# Shaping a nanobody against a UBC core domain-containing protein

The target is a UBC core domain-containing protein from sordariomyceta.

Target sequence: MTKHLQRRLLRDITELQQEPYPSVSLHTRDDDLRRACLVLRPEGWMPMHTTVIFVDRYPLVAPQIMMNTVVNHPNVIGSYICASVLNTFEGYTPSYTLKGIAIQMLSFFNS

Starting nanobody, numbered sequentially along the chain: DVQLVESGGGLVQPGGSLRLSCAASESLSRIFFMAWYRQGPGEQRELVAVITRDGVTWYADSVKGRFTISRDNAKNMVYLLMSNLRPEDTAVYYCNRLRRGPWGQGTQVTVSS

Computed backbone of the complex, before any changes:
Amino acid sequence: MTKHLQRRLLRDITELQQEPYPSVSLHTRDDDLRRACLVLRPEGWMPMHTTVIFVDRYPLVAPQIMMNTVVNHPNVIGSYICASVLNTFEGYTPSYTLKGIAIQMLSFFNS
Amino acid sequence: DVQLVESGGGLVQPGGSLRLSCAASESLSRIFFMAWYRQGPGEQRELVAVITRDGVTWYADSVKGRFTISRDNAKNMVYLLMSNLRPEDTAVYYCNRLRRGPWGQGTQVTVSS
Repeated sequence: MTKHLQRRLLRDITELQQEPYPSVSLHTRDDDLRRACLVLRPEGWMPMHTTVIFVDRYPLVAPQIMMNTVVNHPNVIGSYICASVLNTFEGYTPSYTLKGIAIQMLSFFNS
Repeated sequence: DVQLVESGGGLVQPGGSLRLSCAASESLSRIFFMAWYRQGPGEQRELVAVITRDGVTWYADSVKGRFTISRDNAKNMVYLLMSNLRPEDTAVYYCNRLRRGPWGQGTQVTVSS
């Protein structure tokens, strides 16, 4: 893993630590930097446990976020979440931190 | 489950230096992020510094240029070298993985004339 990717992951993780967002929890693994558990608590839904995978070209390419909770939503198909913020060629921009992406996902489920 | 024991705190004058130590009960080579937090009187606990296993560092703006985090994976030690200390650095300092608990007893740093 490159030092540039490590600096970006540090930015993402420390931002959530310094500025916690009540409906978002991030749980990192001690031995695997490329995967994290992101828990989203949108109003009116059960807590949604997701797996975040930081792919090699992150942040130029959106992270892969997979749903681990059974969610009845027209844009969630099994583990796949069809949201533009998660699509590199649509609503994703490298300027989003993981916190920014999580907030967009909360809005996606609250709409 | 790793146990972390902080030490090296004390009373120091403004502008002084102090080195904090953190001894881990298990191998640090399997723990990618190590961090220092601090909690001042009546304040919330805040993240101060982070270091990766490969030596990439992050510092809070309030301590940039004054504090240096380091780690010795062979000795299972993490350090925080604090220089040019100010009264606002007075806090209990905690070592942890990059998470918000559980916490050890910490080590008290008091910067006062």

All structures and binding effects here are model predictions, and experiments might show something different.

## CDR2 and CDR3 at the target's Q6, Q17 and D30

The binder's D54, in CDR2, hydrogen-bonds to target Q6. In CDR3, R99 forms a salt bridge with target D30 and R100 rests against target Q17. What does D54E/R99F/R100I do?

Result: The mutant comes out behind the starting design in the prediction. E54 keeps the hydrogen bond, F99 lies against target I13 and T28, and I100 finds no steady partner. The new packing probably does not repay the lost arginine contacts. The starting design remains the incumbent, the best so far and the parent of the next mutant.

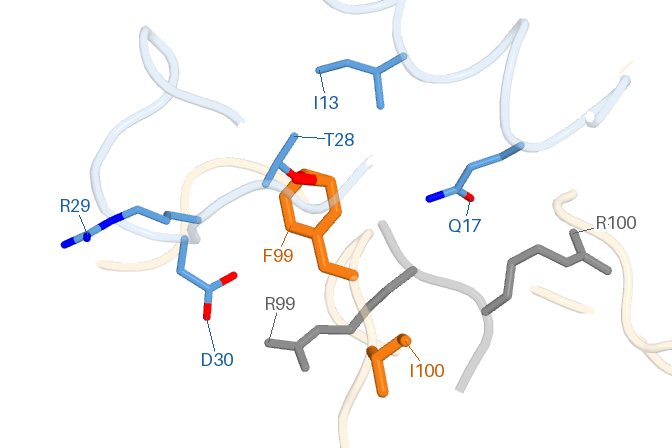
R99F/R100I beside target I13, Q17, T28, R29 and D30, with old side chains gray, new ones orange and target residues blue. Throughout, dashed lines are the polar contacts of just the one model drawn; the text follows the consensus of the predictions, so the two can differ.

In CDR1, the binder's R30 grazes target D30 and D31. In CDR2, D54 bonds to target Q6 and V56 lies along target K3, Q6 and R7. How does R30E/D54L/V56Y fare?

Result: Predicted affinity decreases sharply, and the binder cannot be placed reliably. Possible causes are a glutamate facing an acidic loop, a leucine side chain unable to hydrogen-bond, and a tyrosine crowding the helix.

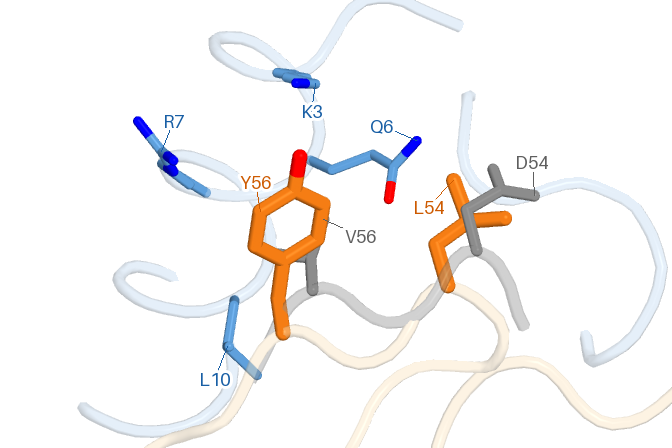
V56Y/D54L with target K3, Q6, R7 and L10.

The binder's R97 makes a salt bridge to target D30, while L98 touches target I13 and Q17 and has a backbone hydrogen bond with the latter. What follows from R97F/L98D?

Result: It is predicted to weaken binding greatly, leaving no dependable bound arrangement. Phenylalanine cannot form the salt bridge, and burying aspartate against a hydrocarbon side chain is probably costly.

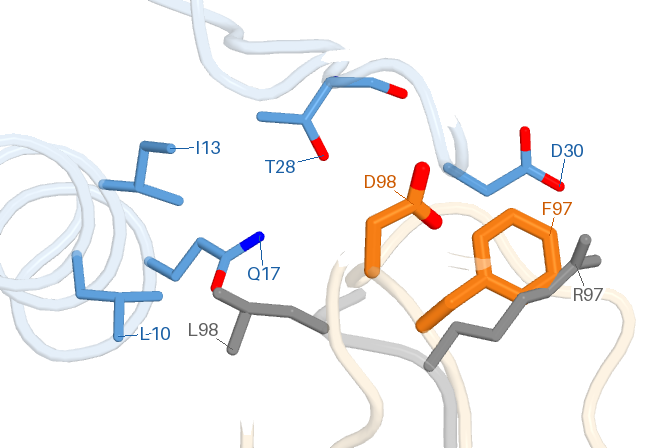
L98D/R97F among target L10, I13, Q17, T28 and D30.

## CDR1 and the target's acidic loop

The binder's R30 and I31 only brush target D30, with R30 also near target D31. Does R30K/I31S matter?

Result: Predicted affinity is about the same, and the incumbent stays. K30 makes a main-chain hydrogen bond with target D31, S31 remains peripheral, and the binder's W58 picks up target L10. This edge seems to tolerate both mutations.

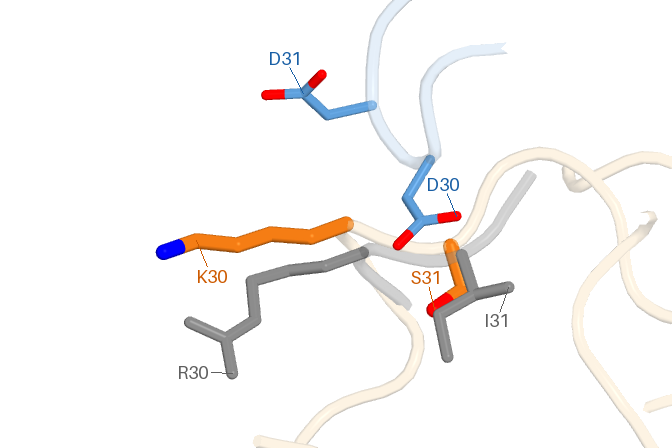
R30K/I31S next to target D30 and D31.

The binder's F32 sits against target Q6 and L33, its backbone bonded to that of target D30. G55, in CDR2, has no steady contact. What about F32Y/G55E?

Result: The predicted effect is neutral, and neither mutation is kept. Y32 preserves the old contacts and adds a hydrogen bond to target Q6, while E55 stays unengaged. An added bond need not pay, perhaps because it replaces bonds to water.

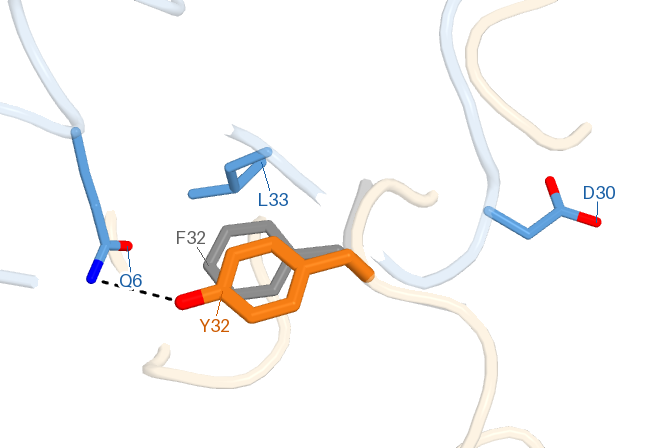
F32Y with target Q6, D30 and L33.

## The helix face around the target's L10 and I13

In CDR2, V50 and T52 both touch target L10, and T52 hydrogen-bonds to target Q6. What if they change along with F32, the neighbor of target Q6 and L33, in F32Y/V50T/T52H?

Result: The mutant falls far behind in the prediction, with no trustworthy placement. Since Y32 is tolerated in the previous mutant, suspicion falls on CDR2, where threonine adds polarity beside a leucine and histidine may be too large.

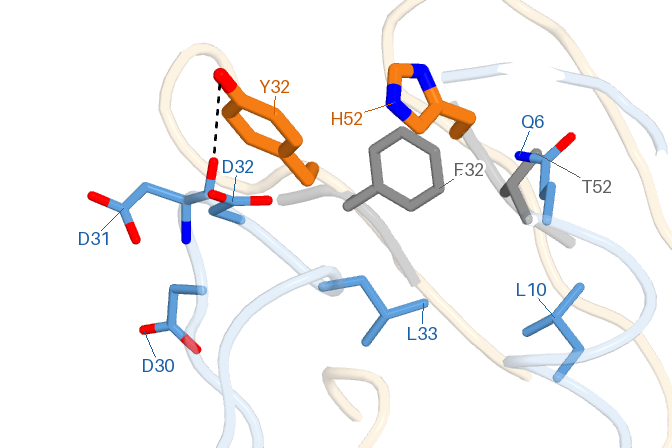
F32Y/T52H amid target Q6, L10, D30, D31, D32 and L33.

Return to the binder's R97, paired with target D30, and L98, against target I13 and Q17. Where does R97Q/L98I land?

Result: It is inferior by the score. Q97 hardly reaches target D30, and the binder's R99 loses its salt bridge there too. I98 keeps the packing but not the backbone bond. These polar losses apparently outweigh new contacts from V56 to target L10 and from R99 to target Q17.

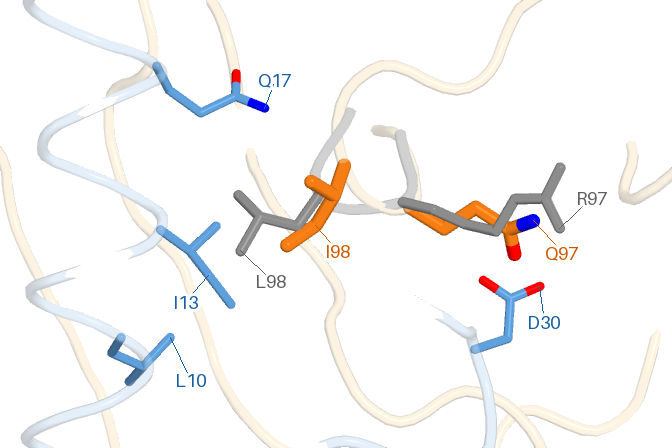
L98I/R97Q with target L10, I13, Q17 and D30.

The binder's F32, D54 and V56 all meet target Q6, with D54 supplying a hydrogen bond. What happens when F32W/D54F/V56A redistributes their bulk?

Result: The predicted effect is negative. W32 keeps the old contacts and reaches target D31, which also gains a salt bridge from the binder's R30. But F54 and A56 only skim the helix, so a looser CDR2 is the likely cost.

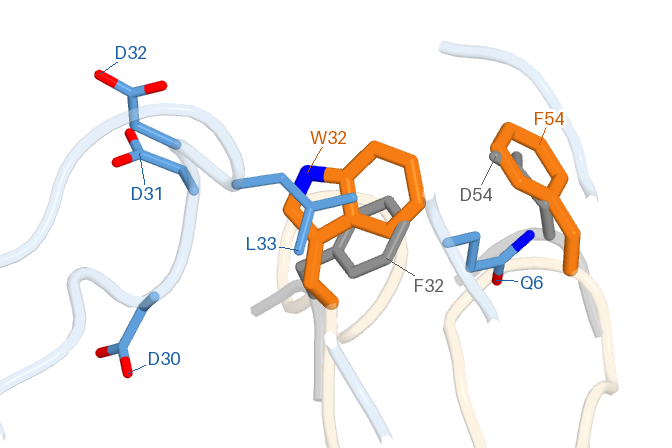
F32W/D54F near target Q6, D30, D31, D32 and L33.

The binder's F33 covers target L10, I13 and L33, and W58 lies on target T14 and Q18. How does binding respond when F33L/W58T removes both aromatic side chains?

Result: The prediction hardly moves, so the incumbent is retained. The new leucine holds target L10 and L33 but loses I13, and T58 touches target L10. Fresh packing by framework L47 on target Q18 and by T52 on target Q6 may compensate.

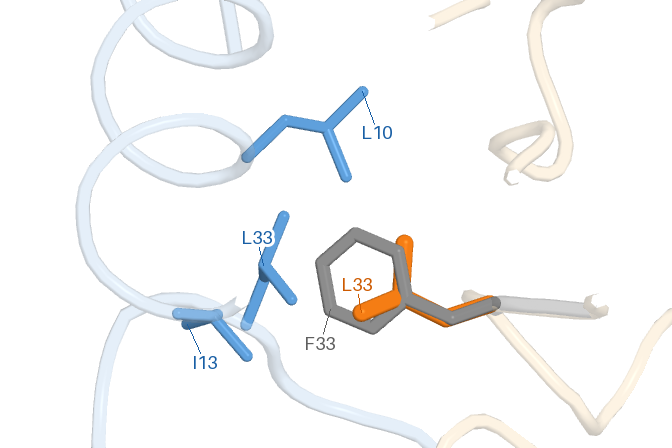
The binder's F33L with target L10, I13 and L33.

## From the target's Q6 across to T28 and D30

The binder's F32 spans target Q6 and L33, V50 meets target L10, and R100 meets target Q17. What is the effect of F32L/V50P/R100K?

Result: Predicted affinity decreases. L32 retains the backbone bond and target L33 but lets go of target Q6, and K100 has no lasting contact. P50 still touches target L10, though proline may strain its strand. Any of these could contribute.

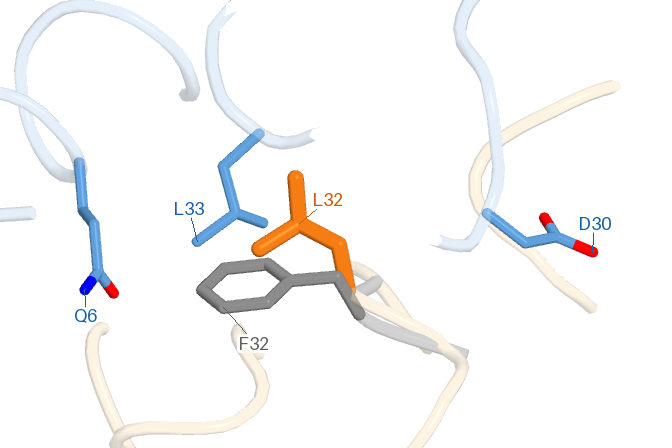
F32L beside target Q6, D30 and L33.

Take the binder's F32 again, against target Q6 and L33, and R97, salt-bridged to target D30. What comes of F32Y/R97S?

Result: The mutant comes out ahead in the prediction and becomes the incumbent. Y32 hydrogen-bonds to target Q6, and S97 to target D30. The binder's I31 now packs against that aspartate, while R99 keeps its salt bridge and gains packing and a backbone bond with target T28. Since F32Y/G55E is neutral, the small serine may be what lets the loops settle, though it is never tested alone.

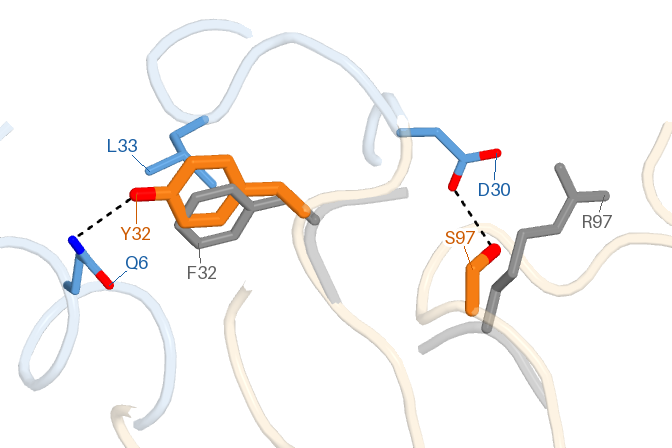
F32Y/R97S with target Q6, D30 and L33.

The incumbent's Y32 and D54 both hydrogen-bond to target Q6, and R99 engages target T28 and D30. How does Y32R/D54G/R99F compare?

Result: It is far inferior by the score, and no convincing complex emerges. Disturbing the partners of target Q6 while removing the salt bridge plausibly loosens the hold on helix and loop together.

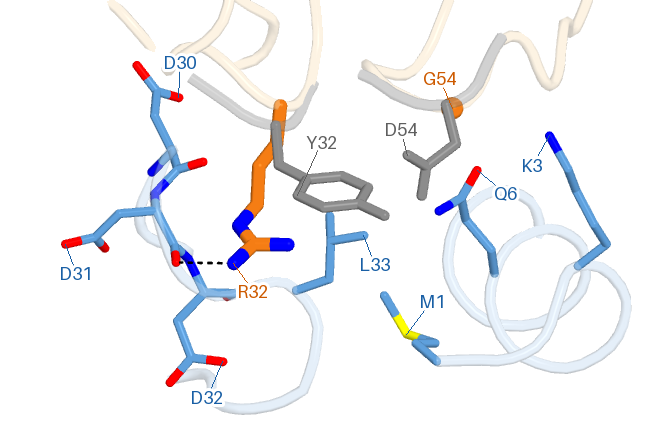
Y32R/D54G among target M1, K3, Q6, D30, D31, D32 and L33.

The binder's R30 skirts the acidic loop, V50 touches target L10, and D54 bonds to target Q6. What should we expect of R30K/V50Y/D54A?

Result: The predicted effect is strongly negative, with the binder's position left uncertain. K30 is tolerated in an earlier mutant, so likelier causes are a tyrosine too bulky for the valine's space and an alanine lacking the hydrogen-bonding group.

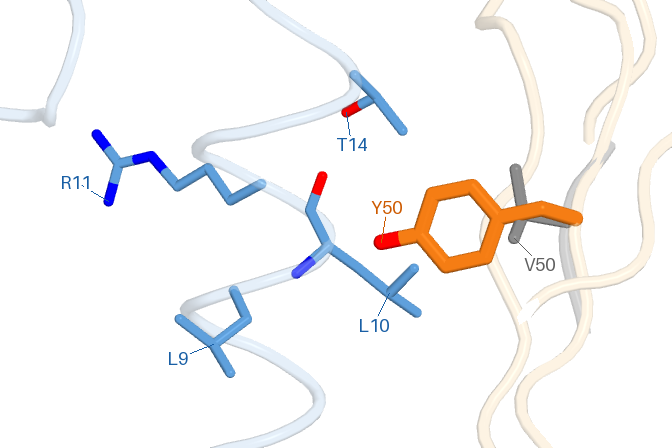
V50Y, overlaid on the incumbent's pose, with target L9, L10, R11 and T14.

## The binder's loops along the target helix

The incumbent's Y32 bonds to target Q6, T57 grazes target L10, and W58 covers target L10, T14 and Q18, hydrogen-bonding to T14. Which way does Y32I/T57L/W58T go?

Result: Predicted affinity decreases steeply. I32 leaves target Q6 and lies on target D31, D32 and L33, while L57 and T58 offer little. The binder's L98 gains target T14, but T52 loses target L10 and CDR3 loses its backbone bonds to target T28. W58T is tolerated alongside F33L, so its companions or the changed background probably matter.

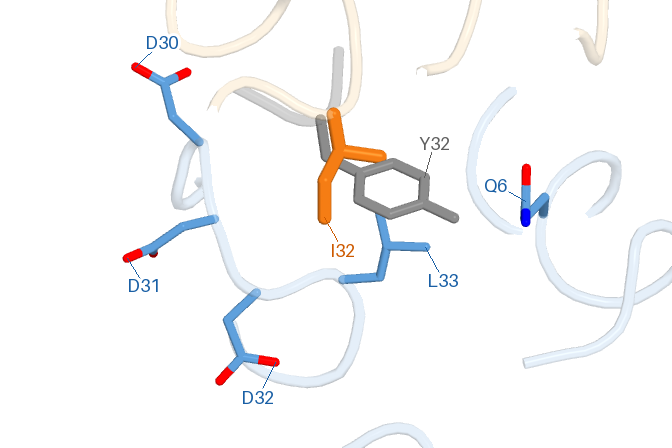
Y32I beside target Q6, D30, D31, D32 and L33.

The binder's Y32 contacts target Q6 and L33, V56 rests on target K3 and Q6, and L98 touches target I13, with backbone bonds to target Q17 and T28. What does Y32H/V56I/L98V bring?

Result: It is predicted to strengthen binding and becomes the incumbent. H32 gives up the hydrogen bond to target Q6 but keeps the packing and adds target M1. I56 extends to target R7 and L10, and F33 gains target L9. V98 retains target I13 and Q17, although the backbone bonds to target T28 disappear. Fuller packing along the helix may explain the gain, but no single mutation can claim it.

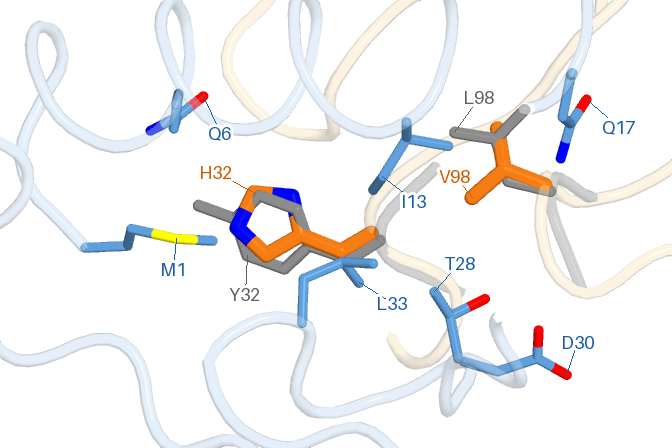
Y32H/L98V with target M1, Q6, I13, Q17, T28, D30 and L33.

The binder's R30 lightly touches target D30 and D31, and R100 leans on target Q17. What happens with R30S/R100G?

Result: The mutant comes out far behind in the prediction. S30 stays peripheral, G100 loses target Q17, and I56 slips off target L10, while H32 gains target D31 and R99 gains target R29. These shifts do not readily explain so large a drop. Less positive charge near the acidic loop, or a floppier CDR3, might contribute.

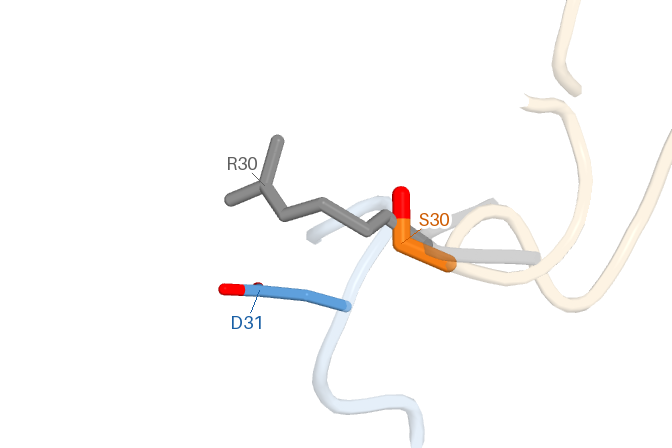
R30S next to target D31.

## The whole interface

The best design carries F32H/V56I/R97S/L98V. It is far superior to the start by the score, and its interface is predicted with confidence.

Final sequence: DVQLVESGGGLVQPGGSLRLSCAASESLSRIHFMAWYRQGPGEQRELVAVITRDGITWYADSVKGRFTISRDNAKNMVYLLMSNLRPEDTAVYYCNSVRRGPWGQGTQVTVSS

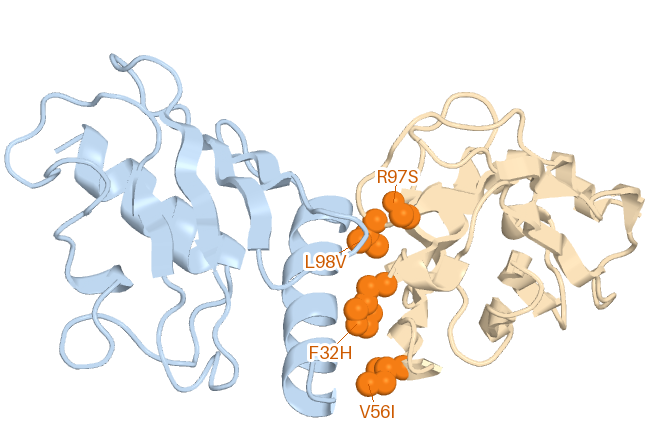
The final complex, with the target pale blue, the binder pale orange and side chains that differ from the start as orange spheres.

What does this target want from a binder? Along its helix, the predictions favor hydrophobic cover for L10 and I13, supplied by the binder's F33, V50, I56, W58 and V98, although smaller residues at 33 and 58 are tolerated together. They also favor polar partners for the target's glutamines: the binder's T52 and D54 for Q6, and framework Y37 for Q17. At binder position 32, histidine or tyrosine suits the space between target Q6 and L33. At target D30, the preferred arrangement is a small hydrogen-bonding S97 with a salt bridge from R99.

The cautions are less certain, because every mutant combines mutations. All that replace the binder's V50, D54, R99 or R100 fall behind in the prediction. So do those with tyrosine or alanine at 56, histidine at 52, aspartate at 98, or a nonaromatic residue at 32. Overall, the predictions favor modest adjustments to the packing that leave the polar partners of target Q6 in CDR2 and the binder's R99 and R100 in place.